Engineer: The target is an SH2 domain-containing protein from Latimeria chalumnae, with this sequence: DRKTAEAALERMNKDGAYLVRRSSGQDRKQPYTLVVFYKHRVYNIPIRYLEKTSQYVLGKEGKVYEEYFDSVAAIISHHQRVSLVLVDNQSGSKEQGKLMHPVQL

The starting nanobody, numbered sequentially along its chain, is: QVQLVESGGGLVQPGGSLRLSCVASGFTLSRYDMNWFRQAPGKEREFVAGVISFFGPTYYADSVKGRFTVSRDDAKNTVYLQMNSLKPEDTGVYYCKRLASAYGSSLWGQGTQVTVSS

In silico complex, binder last:
Amino acid sequence: DRKTAEAALERMNKDGAYLVRRSSGQDRKQPYTLVVFYKHRVYNIPIRYLEKTSQYVLGKEGKVYEEYFDSVAAIISHHQRVSLVLVDNQSGSKEQGKLMHPVQL
Amino acid sequence: QVQLVESGGGLVQPGGSLRLSCVASGFTLSRYDMNWFRQAPGKEREFVAGVISFFGPTYYADSVKGRFTVSRDDAKNTVYLQMNSLKPEDTGVYYCKRLASAYGSSLWGQGTQVTVSS
């Protein structure tokens, strides 16, 4: 669950540590969440699923341009090379970082 | 040579169990999402179960939830499908599939036959 995932990443304590978990809701349109640790903060980023095309999209709905992926692994492999923008909802601050260290729950 | 090889199929009575294996060669299995599909005669392949890369969660078609379990052994570069409480409608050829990522294209195995009949 969310708390267990965040604790695991905090214990690892490495920038770019990540895991994928089931989202806590029962919304079929958001089956998973990408959880990322960076500079002592944990980010929870929805992974949305488009039933019409069987594709995944990283992030909340409403972006001007969205990138579509055929698998969750495609999202992860892409962002191992291309930095992910990480936004702290409370402060509005932004960081950029790559996915580096998969973490087991 | 990049390939997936399924094994473990066979004939089993209703209510029985089988464990299928899918051994990957030529690539690191943990980097990919892996799915199991099945195909009954005269029907299209249908999704059965899968597991997301790097310790990710498993996911299942409604028709197999609670009966089938997918798992991954990265040390053996192998994905398993444990099938319990088998029903005649589970009969078909079971295929392992590697889903595409930035590291490589999708890939199908050759399939293994599962027959559930009294």
């Amino acid at each position: 669950d969310r708390k267990t995932a965040e604790a695991a990443l905090e214990r690892m304590n490495k920038d770019g540590a990540y895991l994928v978990r089931r989202s806590s809701g029962q919304d079929r349109k958001q089956p998973y969440t990408l959880v990322v640790f960076y500079k002592h903060r944990v980010y929870n980023i929805p992974i949305r699923y488009l039933e019409k095309t069987s594709q995944y999209v990283l992030g909340k709905e409403g972006k001007v341009y969205e990138e579509y992926f055929d698998s969750v692994a495609a999202i992860i492999s892409h962002h191992q090379r291309v930095s992910l923008v990480l936004v702290d909802n409370q402060s509005g601050s932004k960081e950029q970082g790559k996915l580096m260290h998969p973490v087991q729950l | 040579q990049v390939q997936l090889v399924e094994s473990g199929g066979g004939l089993v009575q209703p209510g029985g169990s089988l464990r299928l294996s899918c051994v990957a060669s030529g690539f690191t299995l943990s980097r990919y999402d892996m799915n199991w599909f099945r195909q009954a005669p005269g029907k299209e392949r249908e999704f059965v179960a899968g597991v997301i890369s790097f310790f990710g969660p498993t996911y299942y078609a409604d028709s197999v939830k609670g009966r089938f379990t997918v798992s991954r052994d990265d040390a053996k570069n192998t994905v398993y499908l444990q099938m319990n409480s088998l029903k005649p409608e589970d009969t078909g050829v079971y295929y392992c599939k590697r889903l595409a990522s930035a590291y490589g294209s999708s890939l199908w195995g050759q399939g293994t036959q599962v027959t559930v009949s009294s």

Analyst: Every structure and effect on binding here comes from computation rather than experiment.

Engineer: Can the swap A102->P in the binder's CDR3 be regarded as beneficial for predicted binding?

Analyst: No, it is predicted to be highly detrimental. In the starting design, A102 rests against the target's helical S77 and hydrogen-bonds to it through the backbone. With proline, no reliable binding arrangement emerges. Proline lacks an amide hydrogen and restricts the backbone, either of which could disrupt that fit. The starting design remains the current lead.

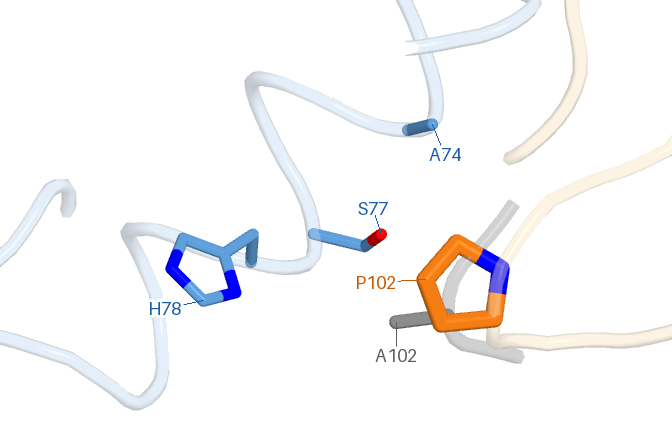
A102->P is shown near target A74, S77 and H78, with the old side chain gray, the new one orange and target residues blue. These views use one predicted model apiece and draw its polar contacts as dashes; the description keeps to bonds found in a majority of the models.

Engineer: Is predicted binding worse or better with R31->T + S53->G + A102->E + S105->G?

Analyst: Better, by prediction, so all four swaps enter the current lead. E102 keeps the backbone bond and contact with target S77, and also lies against target H78 and hydrogen-bonds to it. In CDR2, S53 met target A73, whereas G53 only grazes target I76. Its neighbor F54 leaves target P102 and gains target A73 and Q80, while binder S101 loses touch with A73.

Binder position 31 in CDR1 just brushes A73 before and after, and 105 in CDR3 has no lasting contact either way. The new bond and the shift of F54 are plausible contributors, but no single swap can take the credit.

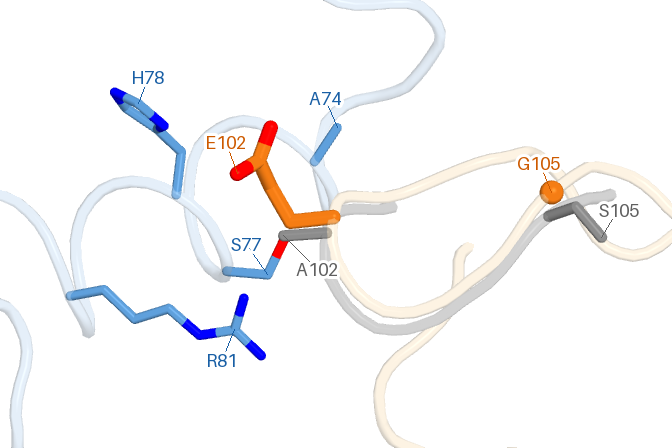
A102->E and S105->G are shown with target A74, S77, H78 and R81.

Engineer: Is it correct to say that the D33->N variant outperforms the current lead in predicted binding?

Analyst: Incorrect; it is predicted to underperform badly. D33, in CDR1, sits against target S71, V72 and A73 and hydrogen-bonds to the backbone of the last two. The asparagine variant cannot be placed with confidence. Those target residues begin a helix, where exposed amide hydrogens welcome a negative charge. Asparagine is about the same size but neutral, so the carboxylate probably matters. D33 stays.

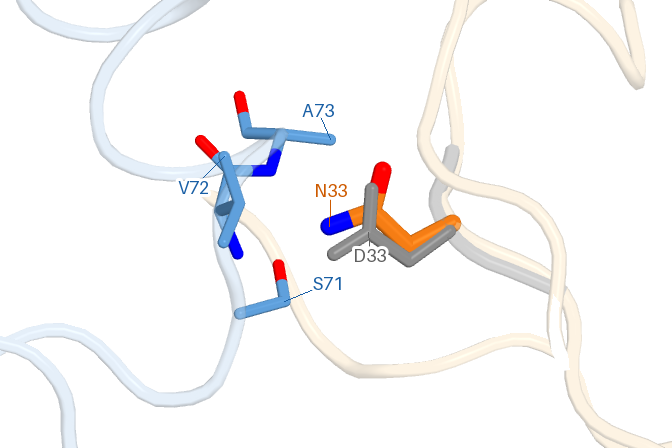
D33->N is laid onto the earlier design's pose, beside target S71, V72 and A73.

Engineer: True or false: the Y103->H variant is predicted to bind less tightly than the current lead.

Analyst: True, the prediction is for much weaker binding, with no trustworthy model of the complex. Y103, in CDR3, leans on target S77 and hydrogen-bonds to target Q80. Histidine can also form hydrogen bonds, but it is shorter and may be unable to do both jobs. The tyrosine is kept.

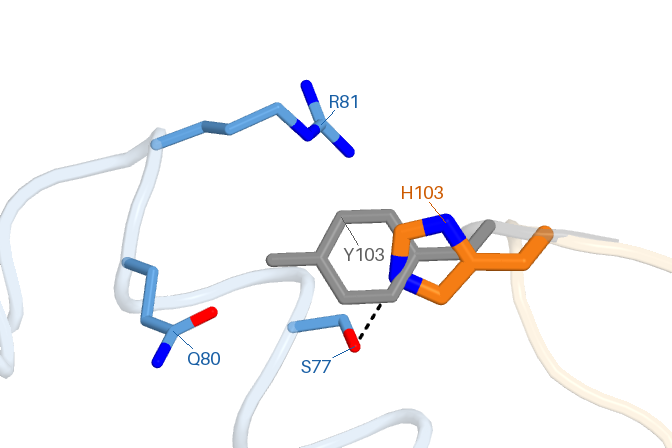
Y103->H is shown with target S77, Q80 and R81.

Engineer: Determine whether predicted binding rises after Y32->V + D33->E + F55->D + Y103->H.

Analyst: No, it falls steeply in the prediction, and the binder's placement becomes uncertain. Binder Y32 only skims target A73, but the other swaps alter firmer contacts. E33 lengthens the side chain at the start of the target helix, and D55 puts a charge where a CDR2 phenylalanine covered target P102 and Q104. Since Y103->H is damaging alone, this says little about the other three. None is adopted.

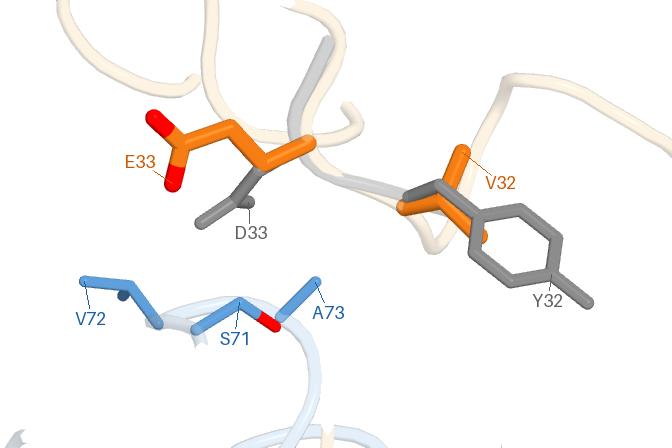
D33->E and Y32->V are overlaid on the earlier design's pose, near target S71, V72 and A73.

Engineer: Can T31->K + G53->R + F54->Y + E102->D be expected to help engage the target?

Analyst: No, the set is predicted to do serious harm and yields no dependable complex. T31 and G53 have only glancing contacts, and both become long, positive residues. F54, nestled against target A73, I76 and Q80, acquires a hydroxyl, while the acid facing target S77 and H78 gets shorter. Crowding in CDR2 is one possibility, but the effects cannot be separated. The current lead stands.

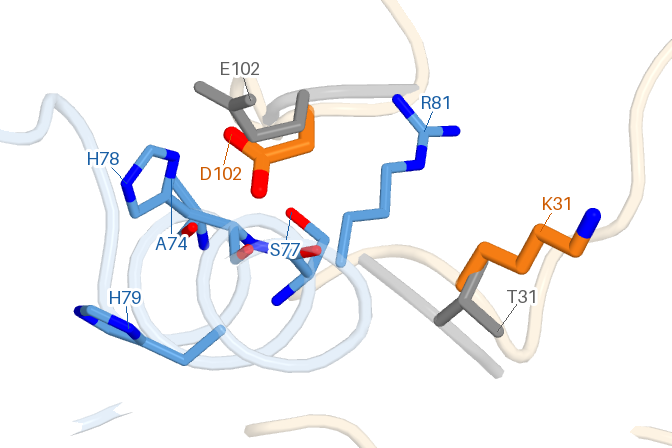
E102->D and T31->K are placed on the earlier design's pose, with target A74, S77, H78, H79 and R81.

Engineer: Is binding modelled as worse or better with F54->N?

Analyst: Far worse, with no convincing binding position in the model. The ring of F54 covers target A73, I76 and Q80 along the helix. A small polar amide probably cannot replace that broad nonpolar surface, so F54 is retained.

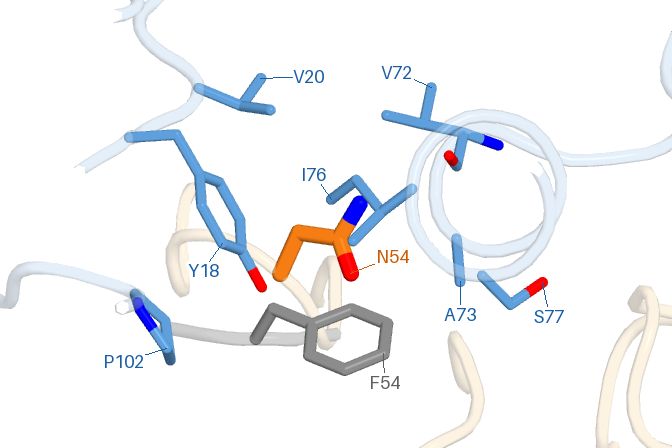
F54->N is laid onto the earlier design's pose, among target Y18, V20, V72, A73, I76, S77 and P102.

Engineer: Is it correct that E102->D alone outperforms the current lead in predicted binding?

Analyst: Correct; it is predicted to outperform it, and becomes the current lead. D102 preserves the backbone bond to target S77, the hydrogen bond to target H78 and the contact with both. It also meets target R81 and forms a salt bridge with it. The charge is unchanged, so the shorter side chain seems to position the carboxylate better. The earlier loss in the set containing this swap therefore probably came from its companions or from the combination.

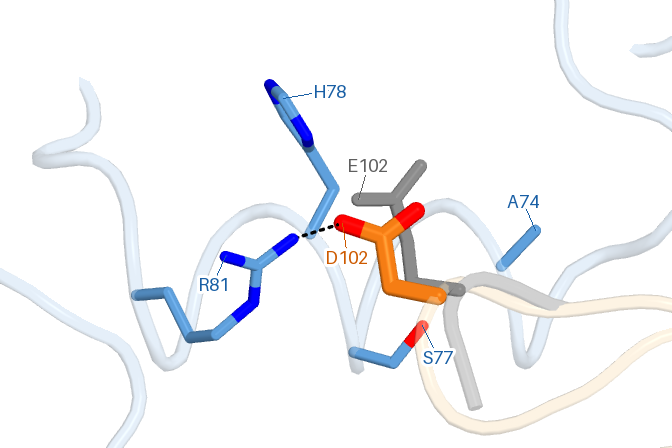
E102->D is shown with target A74, S77, H78 and R81.

Engineer: True or false: I52->L + P57->L + S101->A + D102->G weakens predicted binding.

Analyst: True, it is expected to bind far less tightly, and its orientation on the target is unresolved. In CDR2, I52 touches target Y32 and V72, while P57 lies against target strand residues V20, R22 and Y32. Leucine keeps both positions nonpolar but changes their shape. S101, beside target A74, loses its hydroxyl, and glycine at 102 removes the side chain that engaged target H78 and R81. Any of these could contribute, and all are dropped.

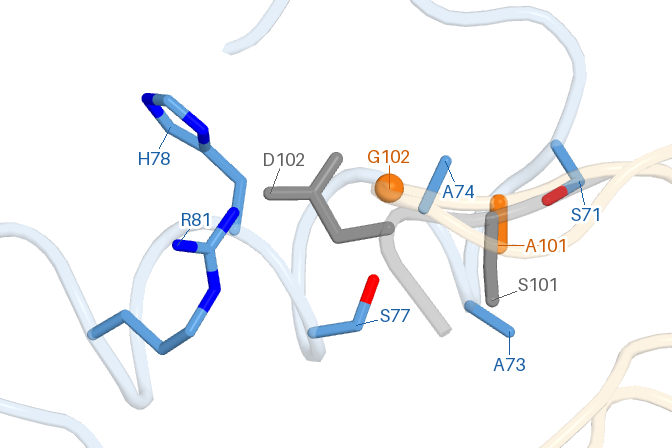
D102->G and S101->A are overlaid on the earlier design's pose, with target S71, A73, A74, S77, H78 and R81.

Engineer: Determine whether computed binding rises after F54->V + F55->L + T58->V + D102->P.

Analyst: No, computed binding drops sharply, and no credible complex forms. Both CDR2 rings give way to smaller side chains. T58 hydrogen-bonds to target R22 through its backbone and side chain, and valine lacks the hydroxyl for the latter. Proline at binder 102 removes the salt bridge and was already harmful alone in the starting design, so it might suffice to explain the loss. The current lead is unchanged.

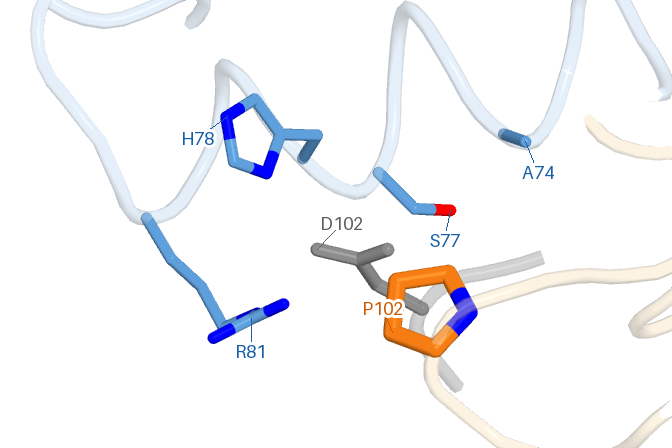
D102->P is shown with target A74, S77, H78 and R81.

Engineer: Can T31->I + Y32->L + T58->S + Y59->H be regarded as beneficial in the predictions?

Analyst: No, it is predicted to be strongly detrimental, although several local contacts look favorable. Binder positions 31 and 32 still graze target A73, and S58 keeps both bonds to target R22. In CDR2, Y59 hardly met target Y32, whereas H59 rests against it and hydrogen-bonds to it. Binder D62 also gains a salt bridge with target R28.

Elsewhere, though, F54 loses target A73, and D102 loses its bond and contact with target H78. The helix contacts may be worth more than those gained, though the responsible swap is unclear. The set is left behind.

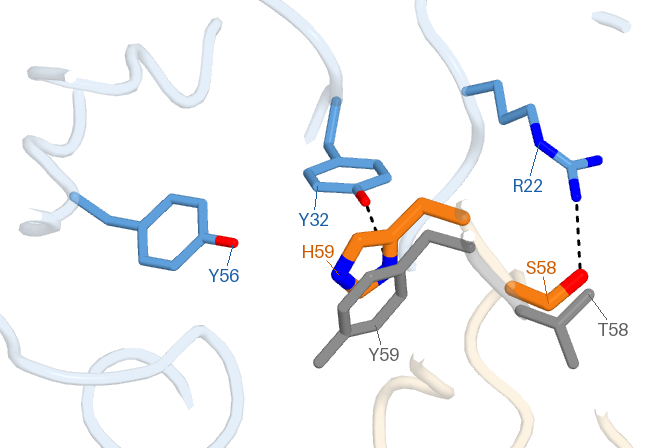
T58->S and Y59->H are shown with target R22, Y32 and Y56.

Engineer: Is predicted binding worse or better with G56->A?

Analyst: Much worse, by prediction, and the binder no longer docks reliably. G56 makes only a faint contact with target V20, which does not explain such a loss. It sits between F55 and P57, so CDR2 may need a backbone shape that favors glycine, or may lack room for a methyl group. G56 stays.

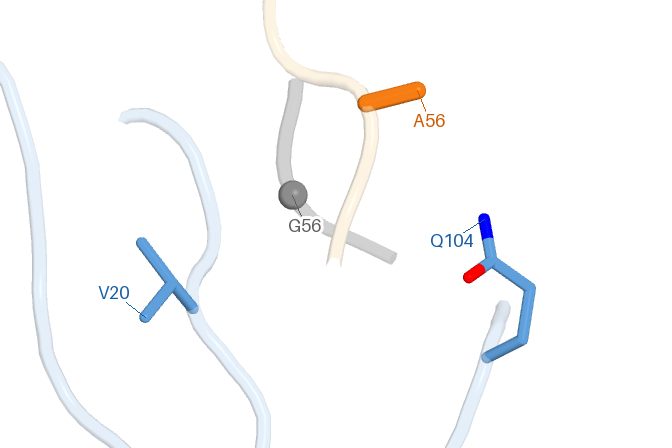
G56->A is shown with target V20 and Q104.

Engineer: Is it correct to say that F54->L + P57->L + S101->A + D102->G beats the current lead in modelled binding?

Analyst: Incorrect; it is predicted to fall far short, without a well-defined complex. It removes the F54 ring from the target helix, the rigid P57 from the target strands and the D102 carboxylate from target H78 and R81. The last three swaps also appeared together in an earlier losing set, which casts suspicion on that trio without singling out a member. Nothing carries forward.

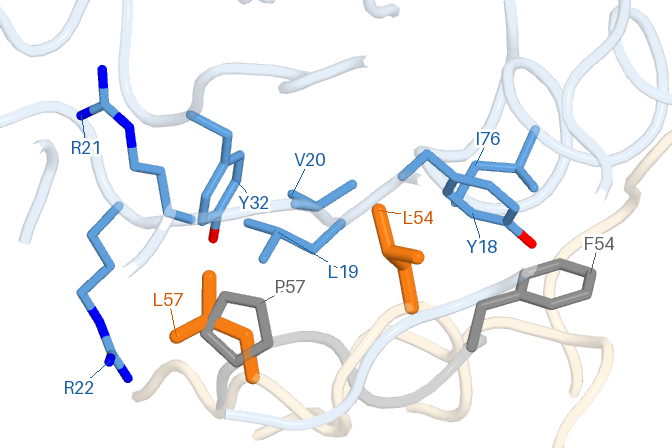
F54->L and P57->L are laid onto the earlier design's pose, with target Y18, L19, V20, R21, R22, Y32 and I76.

Engineer: True or false: the D33->V + G56->D + S101->G + D102->T variant is expected to bind less tightly than the current lead.

Analyst: True, far less tightly in the prediction, and where it would sit is unclear. It gives up both the acid that bonds to the backbone of target V72 and A73 and the acid paired with target R81. It also adds a side chain at binder 56 and removes the one touching target A74. With so many likely causes, none can be picked out, and the current lead holds.

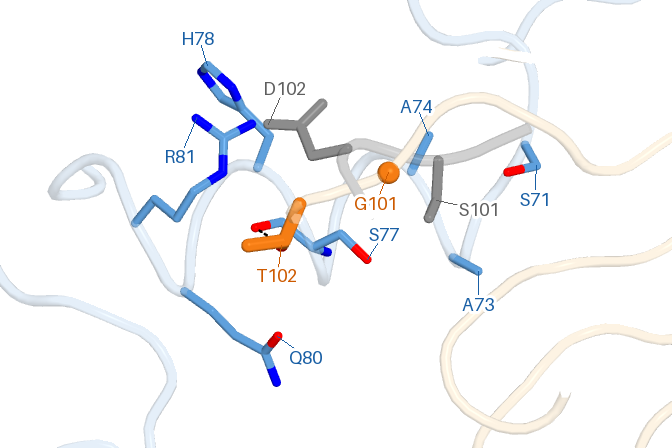
D102->T and S101->G are shown with target S71, A73, A74, S77, H78, Q80 and R81.

Engineer: Determine whether predicted binding rises after F54->L alone.

Analyst: No, it is predicted to fall a long way. L54 touches target P102 instead of target A73, I76 and Q80. Binder S101 regains A73, but D102 loses its hydrogen bond to target H78. Taken with the asparagine result, this suggests that the position needs the size and flat shape of the ring, and that being nonpolar is not enough. F54 remains.

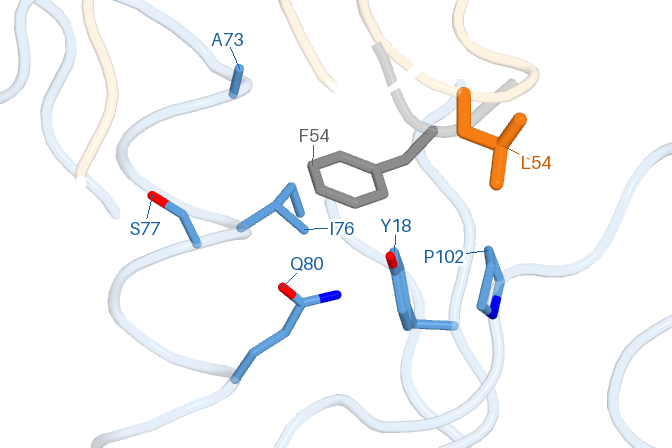
F54->L is shown with target Y18, A73, I76, S77, Q80 and P102.

Engineer: Can D33->E + F55->Y + L99->T + S101->T be expected to benefit binding?

Analyst: No, the predicted cost is large, and the modelled placement is unreliable. Glutamate keeps the charge of D33 but may overshoot the backbone of target V72 and A73. F55 gains a hydroxyl near target P102 and Q104. In CDR3, threonines replace L99, against target S71, and S101, against target A74. Both sets containing D33->E fare poorly, but neither isolates it. These swaps are discarded.

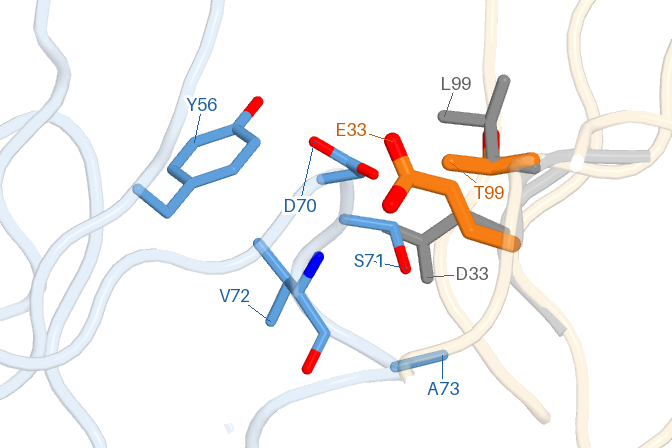
D33->E and L99->T are overlaid on the earlier design's pose, with target Y56, D70, S71, V72 and A73.

Engineer: Is predicted binding worse or better with L99->I?

Analyst: Worse, though the predicted loss is milder than the others. I99 rests against target S71 just as L99 does, so the contacts leave the difference unexplained. Isoleucine branches closer to the backbone and might disturb neighboring binder A100, whose backbone bonds to S71. L99 is kept.

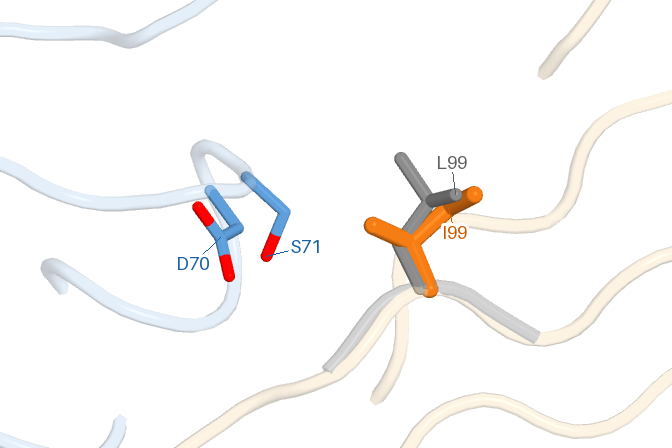
L99->I is shown with target D70 and S71.

Engineer: Which design is best overall?

Analyst: The one carrying R31->T + S53->G + A102->D + S105->G. It is predicted to bind far better than the starting design, with a confidently modelled interface. Its sequence is: QVQLVESGGGLVQPGGSLRLSCVASGFTLSTYDMNWFRQAPGKEREFVAGVIGFFGPTYYADSVKGRFTVSRDDAKNTVYLQMNSLKPEDTGVYYCKRLASDYGGSLWGQGTQVTVSS

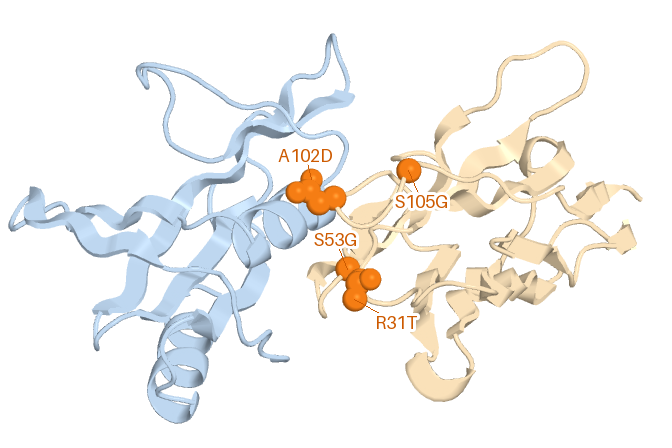
The whole final complex is shown with the target pale blue, the binder pale orange and the side chains that differ from the start as orange spheres.

Engineer: What does this target want from a binder?

Analyst: The predictions favor a close fit along the target helix from V72 to R81, with an aspartate at each end. Binder D33 bonds to the exposed backbone at its start, and D102 engages S77, H78 and R81. They also favor phenylalanine at binder 54, covering target A73, I76 and Q80, and tyrosine at 103, reaching Q80. Binder L99, A100 and S101 fill in against target S71 and A74.

In CDR2, glycine is preferred at 56. Nonpolar I52, F55 and P57 cover the neighboring target strands and loop, and T58 bonds to target R22, although these four are changed only in groups, so their individual needs are less certain.

The predictions argue against proline at binder 102, neutralizing D33, shrinking the rings at 54 or 103, adding a side chain at 56 and putting isoleucine at 99. They also warn against trading away contacts on the helix for new ones elsewhere.